User: Which surface of this cold-shock DNA-binding domain protein does the antibody Fv cover?

Target: MAARRGVVKWFDAKKGYGFIIHPEGGADIFVHYSQIISERRFKTLRTGQIVEFELHEGPKGLHARNVVPLDEVQRKAASGERTPRQQQSHSLSRS

Starting Fv: VH: EVQLQQSGPELVKPGASVKMSCKASGYTFTSNVMHWVKQKPGQGLEWIGYIVISYGYAKYNEKFKGKATLTSDKSSSTAYMELSSLTSEDSAVYYCARGVTMAYWGQGTLVTVSA VL: DIVMTQSPATLSVTPGDRVSLSCRASQSVGNMLHWYRQKSHESPRLLIKYASERESGIPSRFSGSGSGSDFTLSINSVEPEDVGVYYCQNALVIPLTFGSGTKLEIK

Folding the sequences together gives this model.
Amino acid sequence: MAARRGVVKWFDAKKGYGFIIHPEGGADIFVHYSQIISERRFKTLRTGQIVEFELHEGPKGLHARNVVPLDEVQRKAASGERTPRQQQSHSLSRS
Amino acid sequence: EVQLQQSGPELVKPGASVKMSCKASGYTFTSNVMHWVKQKPGQGLEWIGYIVISYGYAKYNEKFKGKATLTSDKSSSTAYMELSSLTSEDSAVYYCARGVTMAYWGQGTLVTVSA
Amino acid sequence: DIVMTQSPATLSVTPGDRVSLSCRASQSVGNMLHWYRQKSHESPRLLIKYASERESGIPSRFSGSGSGSDFTLSINSVEPEDVGVYYCQNALVIPLTFGSGTKLEIK
Repeated sequence: MAARRGVVKWFDAKKGYGFIIHPEGGADIFVHYSQIISERRFKTLRTGQIVEFELHEGPKGLHARNVVPLDEVQRKAASGERTPRQQQSHSLSRS
Repeated sequence: EVQLQQSGPELVKPGASVKMSCKASGYTFTSNVMHWVKQKPGQGLEWIGYIVISYGYAKYNEKFKGKATLTSDKSSSTAYMELSSLTSEDSAVYYCARGVTMAYWGQGTLVTVSA
Repeated sequence: DIVMTQSPATLSVTPGDRVSLSCRASQSVGNMLHWYRQKSHESPRLLIKYASERESGIPSRFSGSGSGSDFTLSINSVEPEDVGVYYCQNALVIPLTFGSGTKLEIK
């Protein structure tokens, strides 16, 4: 399937799975941490994060493969605990 | 404010390769993706692909696989595009555009392929 | 690939006119549709994101509507500086694709 973009509905970092809101109004799309393309050892997603993924249908419903997070995490540590409202920026002298 | 500074114009011969750069400054936390877009003179916009600068993952429009190669240097916030086996069809302005929504655009790099 | 069809190809108007630019996608893109304007000799500029969200700094005379496969960019009172080519963009499905553009001119 052609890759497409969607918005993370939620992701449970402890359990290692979550869902993407179907961009075309269908059923929620399951995402497992093993499908997240990232250099980080602890792979996670944030609520509201924009991802690109391949949509697949399996016996348990819709699921995502090759999930690419497209927006940047504010701090160097990848943390699933961050809320949409970030602590103030630590990118101090960047302009 | 994010600024994207692209490398200067290139005049190249058919069959050669060219590598251009796009350096980001005024960096934001909201996006790490750099898109590349082609525009032939007097024509519309054609998406080439993107690279995620922080870890070098690139995705290509199938039309440009084998033509374009995207790379990045995270430490300098610079993205690169190399075009190979140039023909007159590659003569165009090439833009870099940053962000999921392509909110920030470079000034363009003019490539002219002259026999 | 999703084909983005824009109409009209050229729109000639008088300042103050209300105009609508059409964009049709060959498959649904939900609300993943962006609008750009490119003035002569300039880079494209994002105007509207996600079908209807005005980008910061864009005048309120610009608005976007639609979802699925039919989208409209509206300018409720055209200004001379609005001359340029307007592109819609599929932002849902790879490859990302742009429409052929609508050229807005002043009579």

Expert: It covers strand residues R4, R5, I50, E52 and V68, plus loops including A3, P23, E24, I37, E39 and L70. Numbering is sequential along each chain; antibody residues are marked heavy or light, and unmarked ones are the target's. All structures and binding effects here are a model's predictions, not measurements.

User: What does heavy Y50D + light Y50L do?

Expert: It is computed to be unfavorable. Heavy Y50 in CDR-H2 hydrogen-bonds to E52 and lies against L70. Aspartate gains a salt bridge to R5 but probably repels nearby E52. Light Y50's faint touch on I50 also goes. The start remains the working design.

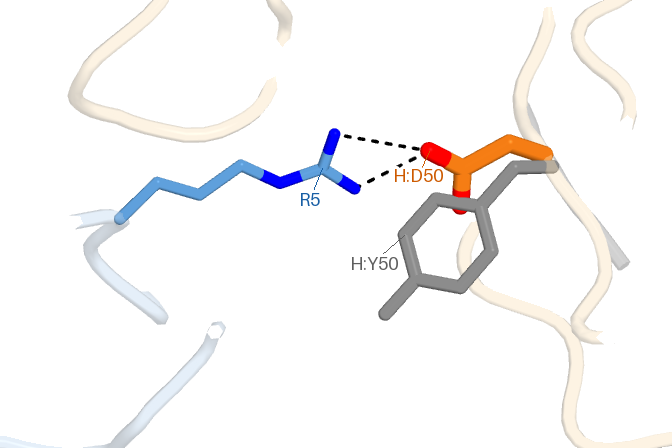
Heavy Y50D near R5, with the old side chain gray, the new orange and target residues blue. Throughout, dashed lines are the polar contacts of just the one model drawn; a bond that most other predictions lack is treated as absent in the text.

User: And heavy Y50S + heavy S54P + light I94T?

Expert: This design is computed to be strongly unfavorable, with no reliable binding position. Heavy Y50 and light I94 in CDR-L3 both contact E52, so shrinking them together may remove too much support.

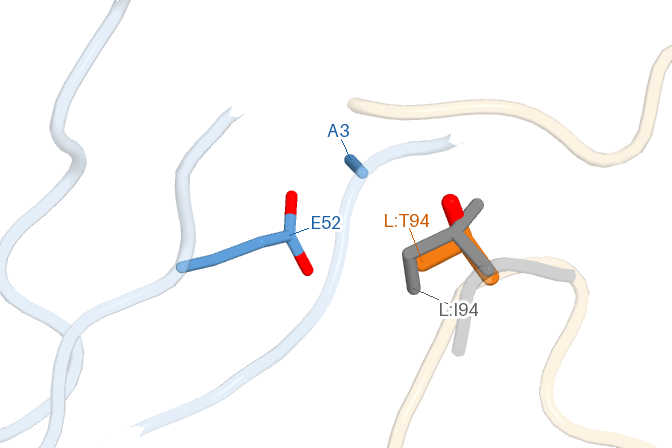
Light I94T with A3 and E52.

User: What about heavy V33T + heavy Y55L?

Expert: The pair is computed to be strongly favorable and becomes the working design. Valine in CDR-H1 only grazed L70; threonine rests against it and hydrogen-bonds to D71 through both backbone and hydroxyl. As the antibody shifts, heavy N32 and S31 bond to D71 and E72. Heavy L55 trades I37 and P69 for S38. The new bonds plausibly explain the gain, though neither mutation is isolated.

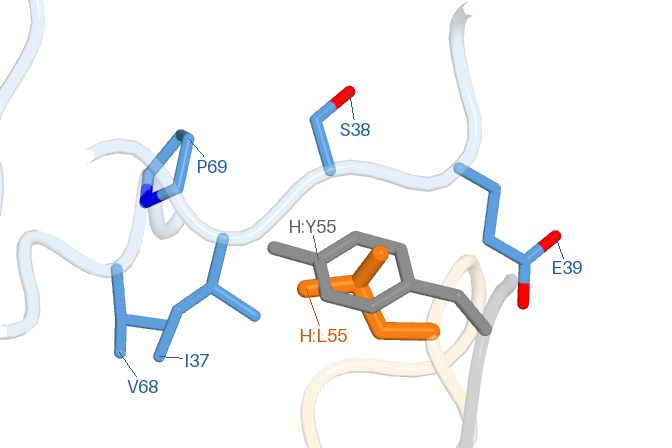
Heavy Y55L with I37, S38, E39 and P69.

User: Heavy V100M + light L92F + light V93A?

Expert: These are computed to be very unfavorable, leaving the complex uncertain. Heavy V100 in CDR-H3 fits against I50, L70 and D71, and light L92 in CDR-L3 against P23 and E24. Larger side chains may not fit.

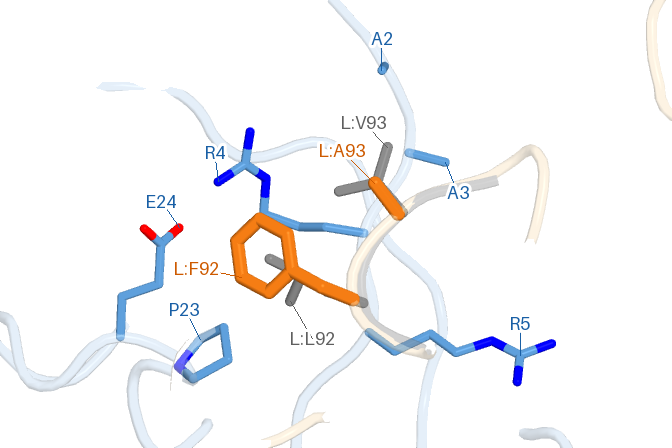
Light L92F + light V93A with R4, R5, P23 and E24.

User: Heavy Y50P + light G30L + light L92I?

Expert: The design is computed to be highly unfavorable, without a dependable docking. Proline cannot make tyrosine's bond to E52, and both light mutations alter the shape facing P23 and E24. Any could be responsible.

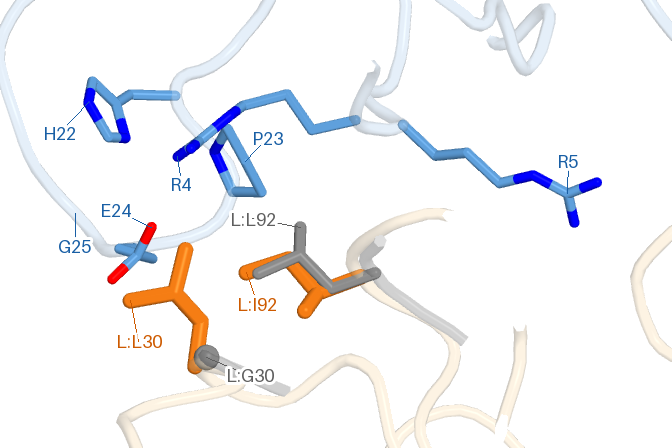
Light L92I + light G30L with R5, P23 and E24.

User: How does heavy L55W + light A91M fare?

Expert: It is computed to be favorable and is carried forward. Tryptophan's broad ring adds I37 to the S38 and E39 contacts, while light M91, like alanine, only brushes R5. Heavy K59 gains a salt bridge to E52 and heavy V100 a backbone bond to R5, so the benefit may be partly indirect.

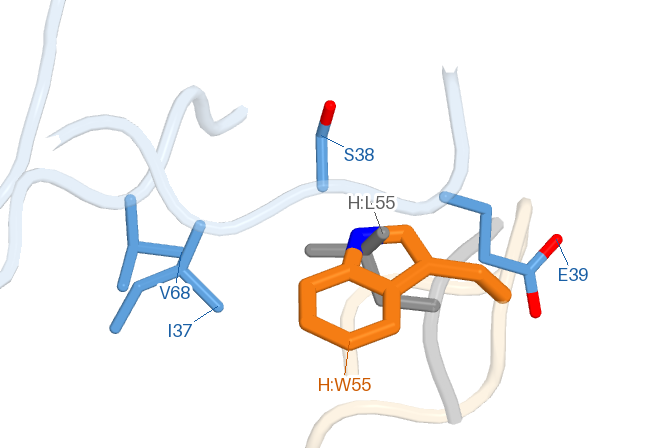
Heavy L55W with I37, S38 and E39.

User: Light L92R + light V93T?

Expert: Together they are computed to be strongly unfavorable, and no clear binding mode emerges. Light V93 has little contact, but light L92 lies against R4, P23 and E24 and pairs backbones with R5. Another positive charge may sit poorly beside those arginines.

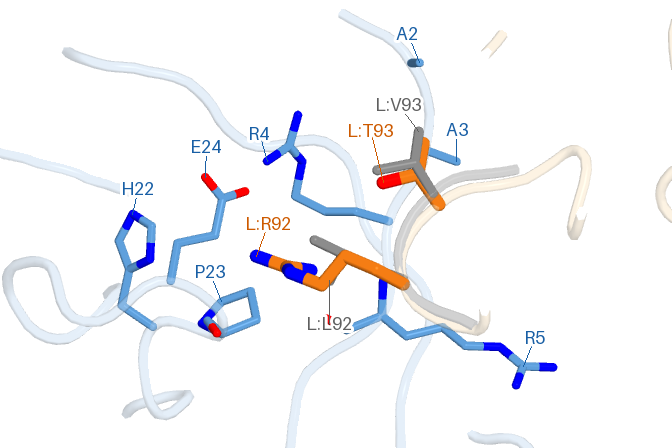
Light L92R + light V93T with R4, R5, P23 and E24.

User: Heavy Y50S + heavy K59W + light L92Y?

Expert: This combination is computed to be very unfavorable, with the antibody's placement unresolved. It removes both polar partners of E52 and enlarges light L92, so the causes cannot be separated.

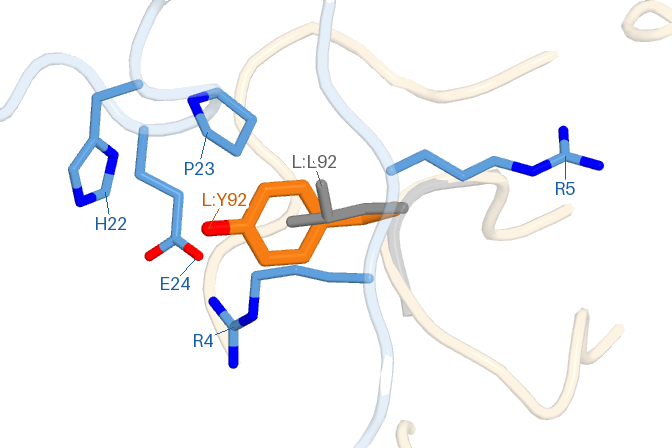
Light L92Y with R4, R5, P23 and E24.

User: What happens with heavy G99R + heavy V100M?

Expert: The change is computed to be highly unfavorable. Arginine only skims D71 and Q74. Methionine keeps valine's packing and reaches R5, but loses the backbone bond there. The antibody moves and heavy N32 leaves D71, suggesting that CDR-H3 has little spare room.

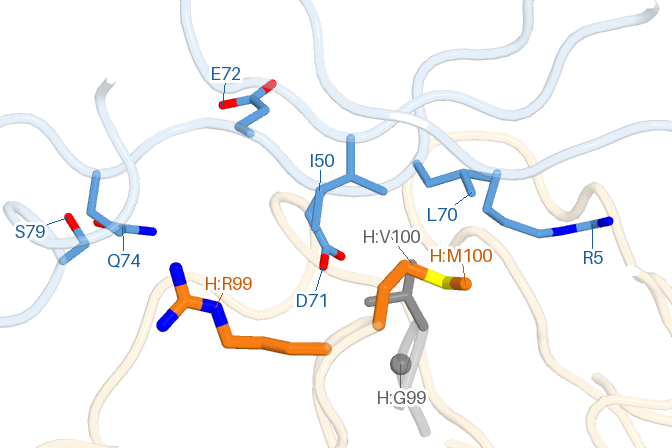
Heavy G99R + heavy V100M with R5, I50, L70 and D71.

User: Heavy W55S + light S28N + light L96D?

Expert: This set is computed to be favorable and gives the new working design. Light L96 in CDR-L3 hardly met R5, whereas aspartate forms a salt bridge with it, and light M91 adds a backbone bond as heavy V100 loses its own. Heavy S55 keeps only E39, but heavy Y57 picks up I37. Light position 28 stays marginal. Charge pairing is the likeliest contributor.

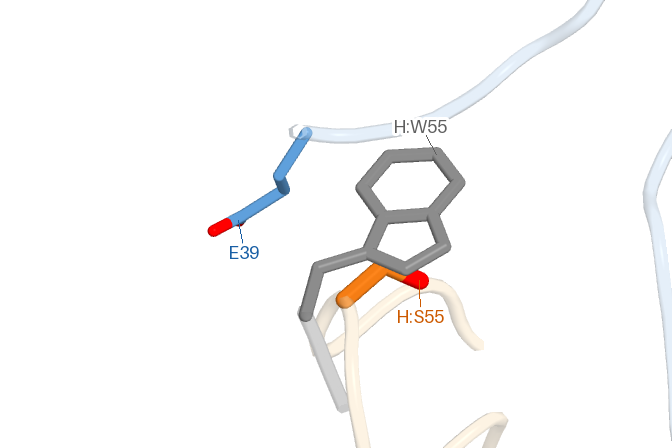
Heavy W55S with E39.

User: Heavy Y27K + light S56R?

Expert: They are computed to be unfavorable. Neither position holds the target before or after, so direct contacts do not explain it. The antibody shifts, losing bonds to D71, E72 and E52.

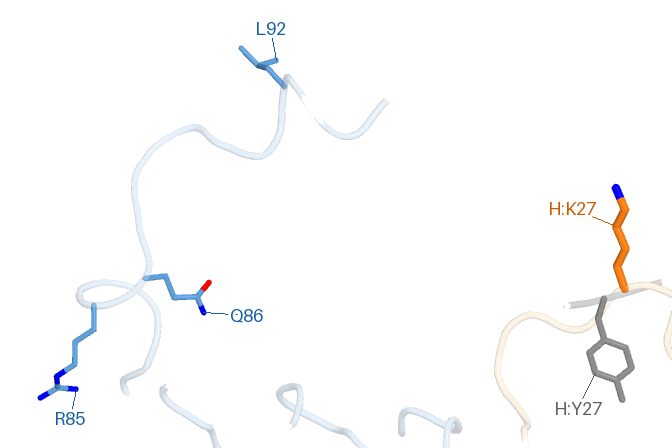
Heavy Y27K with the target's R85, Q86 and L92.

User: Heavy S55L + light I94T + light D96L?

Expert: These mutations are computed to be strongly unfavorable. Light L96 still touches R5 but cannot pair with its charge. Light T94 keeps the backbone bond to A3 while losing isoleucine's packing on A3, R5 and E52. Heavy position 55 swaps E39 for S38. A loosened hold around R5 probably matters most.

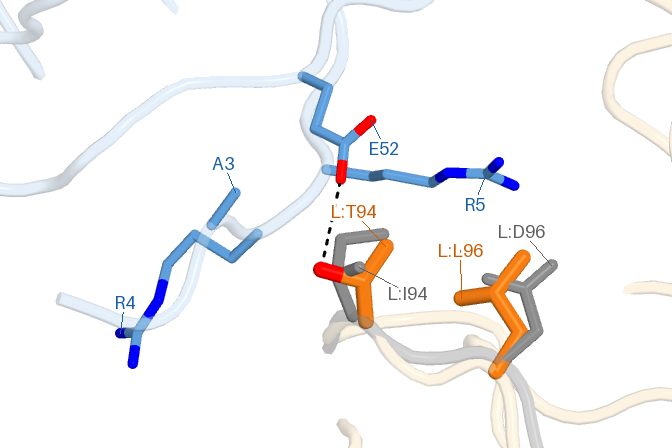
Light I94T + light D96L with A3, R5 and E52.

User: Heavy Y50F + heavy R98G?

Expert: The pair is computed to be unfavorable. Phenylalanine still lies against E52 and L70 but lacks the hydroxyl that bonds to E52. That may be the cost, although heavy R98, with no lasting target contact, could help shape CDR-H3.

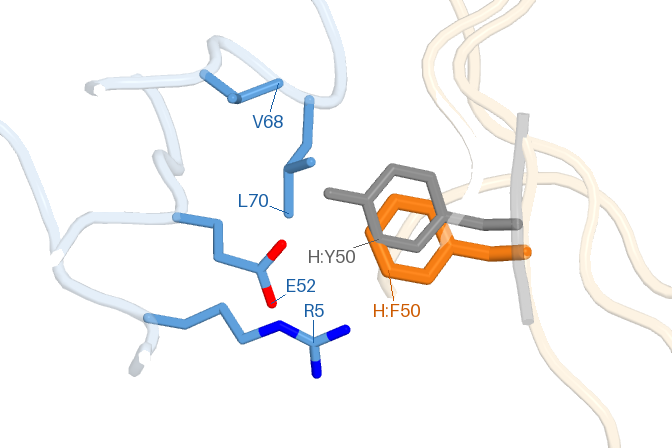
Heavy Y50F with E52 and L70.

User: Heavy V52P + heavy S55R?

Expert: This design is computed to be unfavorable. Proline sits closer to V68 and L70, and arginine contacts I37 and V68 instead of E39. Heavy Y57 loses those same two residues, apparently displaced, despite a new heavy K74 salt bridge to E39.

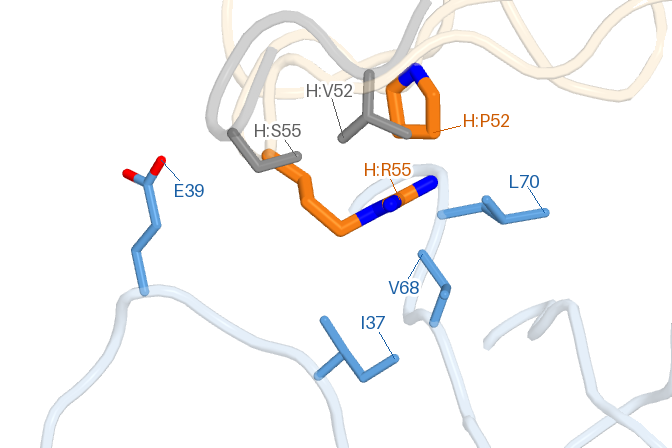
Heavy V52P + heavy S55R with I37, E39, V68 and L70.

User: Heavy G26R + light D96V?

Expert: It is computed to be very unfavorable. Valine loses the R5 salt bridge and makes no stable contact. Heavy position 26 stays off the target, yet CDR-H1 contacts with D71 and E72 fall away, so either mutation may contribute.

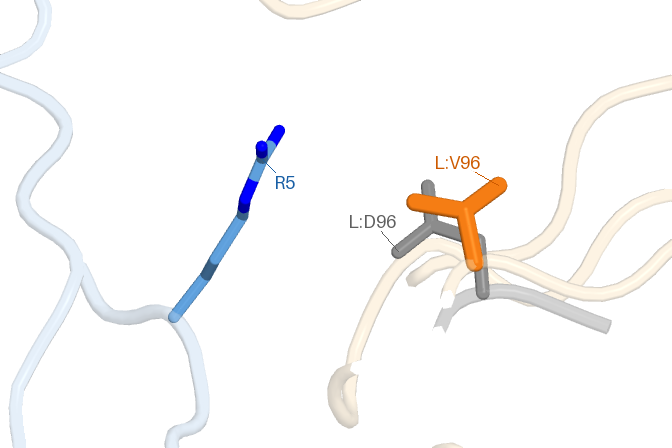
Light D96V with R5.

User: Heavy M102F + light E53Q?

Expert: These are computed to be roughly neutral, and the working design stands. Neither position consistently touches the target, before or after.

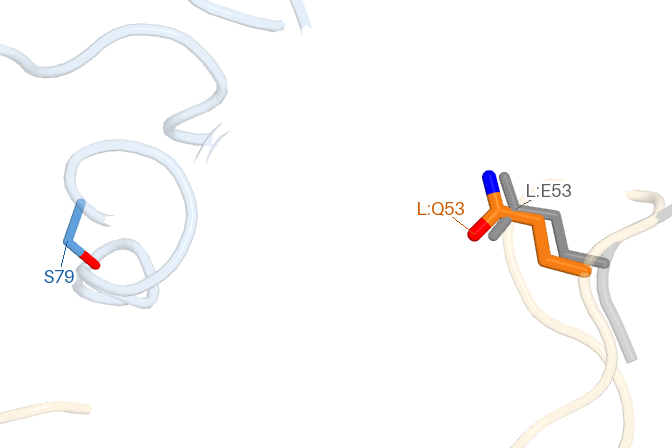
Light E53Q with S79.

User: Heavy G26T + heavy T28Y + heavy T33L?

Expert: The trio is computed to be highly unfavorable. The first two positions remain out of contact. Leucine keeps threonine's packing on L70 but loses both bonds to D71, and heavy N32 and V100 lose D71 interactions too. This suggests that the site needs a small polar side chain.

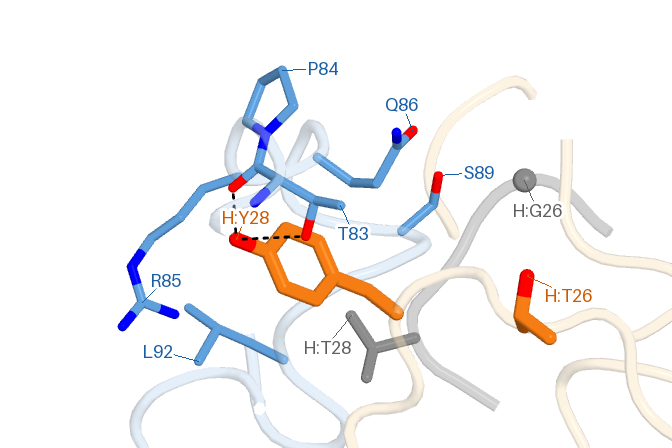
Heavy G26T + heavy T28Y with the target's T83, P84, R85 and Q86.

User: Which design is best overall, and what does this target want?

Expert: The best carries heavy V33T + heavy Y55S + light S28N + light A91M + light L96D. Against the start, it is computed to be strongly favorable, with a confidently modelled interface.

Final Fv: VH: EVQLQQSGPELVKPGASVKMSCKASGYTFTSNTMHWVKQKPGQGLEWIGYIVISSGYAKYNEKFKGKATLTSDKSSSTAYMELSSLTSEDSAVYYCARGVTMAYWGQGTLVTVSA VL: DIVMTQSPATLSVTPGDRVSLSCRASQNVGNMLHWYRQKSHESPRLLIKYASERESGIPSRFSGSGSGSDFTLSINSVEPEDVGVYYCQNMLVIPDTFGSGTKLEIK

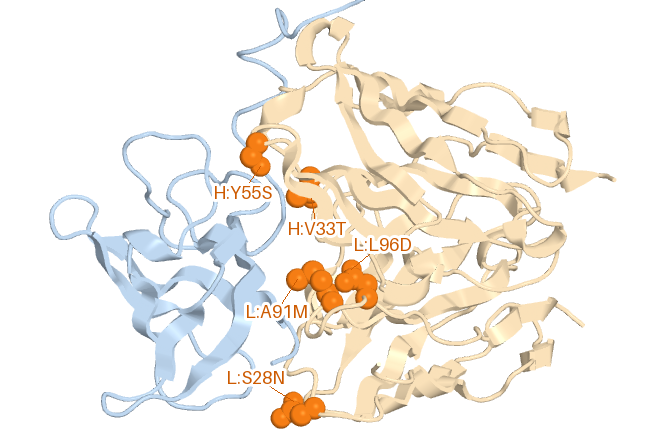
The final complex, with the target pale blue, the binder pale orange and changed side chains as orange spheres.

The predictions favor polar partners for three charged target residues: light D96 for R5, heavy T33 for D71, and heavy Y50 with heavy K59 for E52. Around them, they favor aliphatic side chains, with heavy V100 against I50 and L70, light L92 against P23 and E24, and light I94 against A3 and R5. Both light residues also bond to the target's backbone. Heavy position 55 can be small while heavy Y57 covers I37 and V68.

Since mutations come in groups, single-residue preferences remain inferences. The predictions argue against an acid beside E52, extra bulk at heavy positions 99 and 100, replacing light L92, and nonpolar substitutes for heavy T33 or light D96.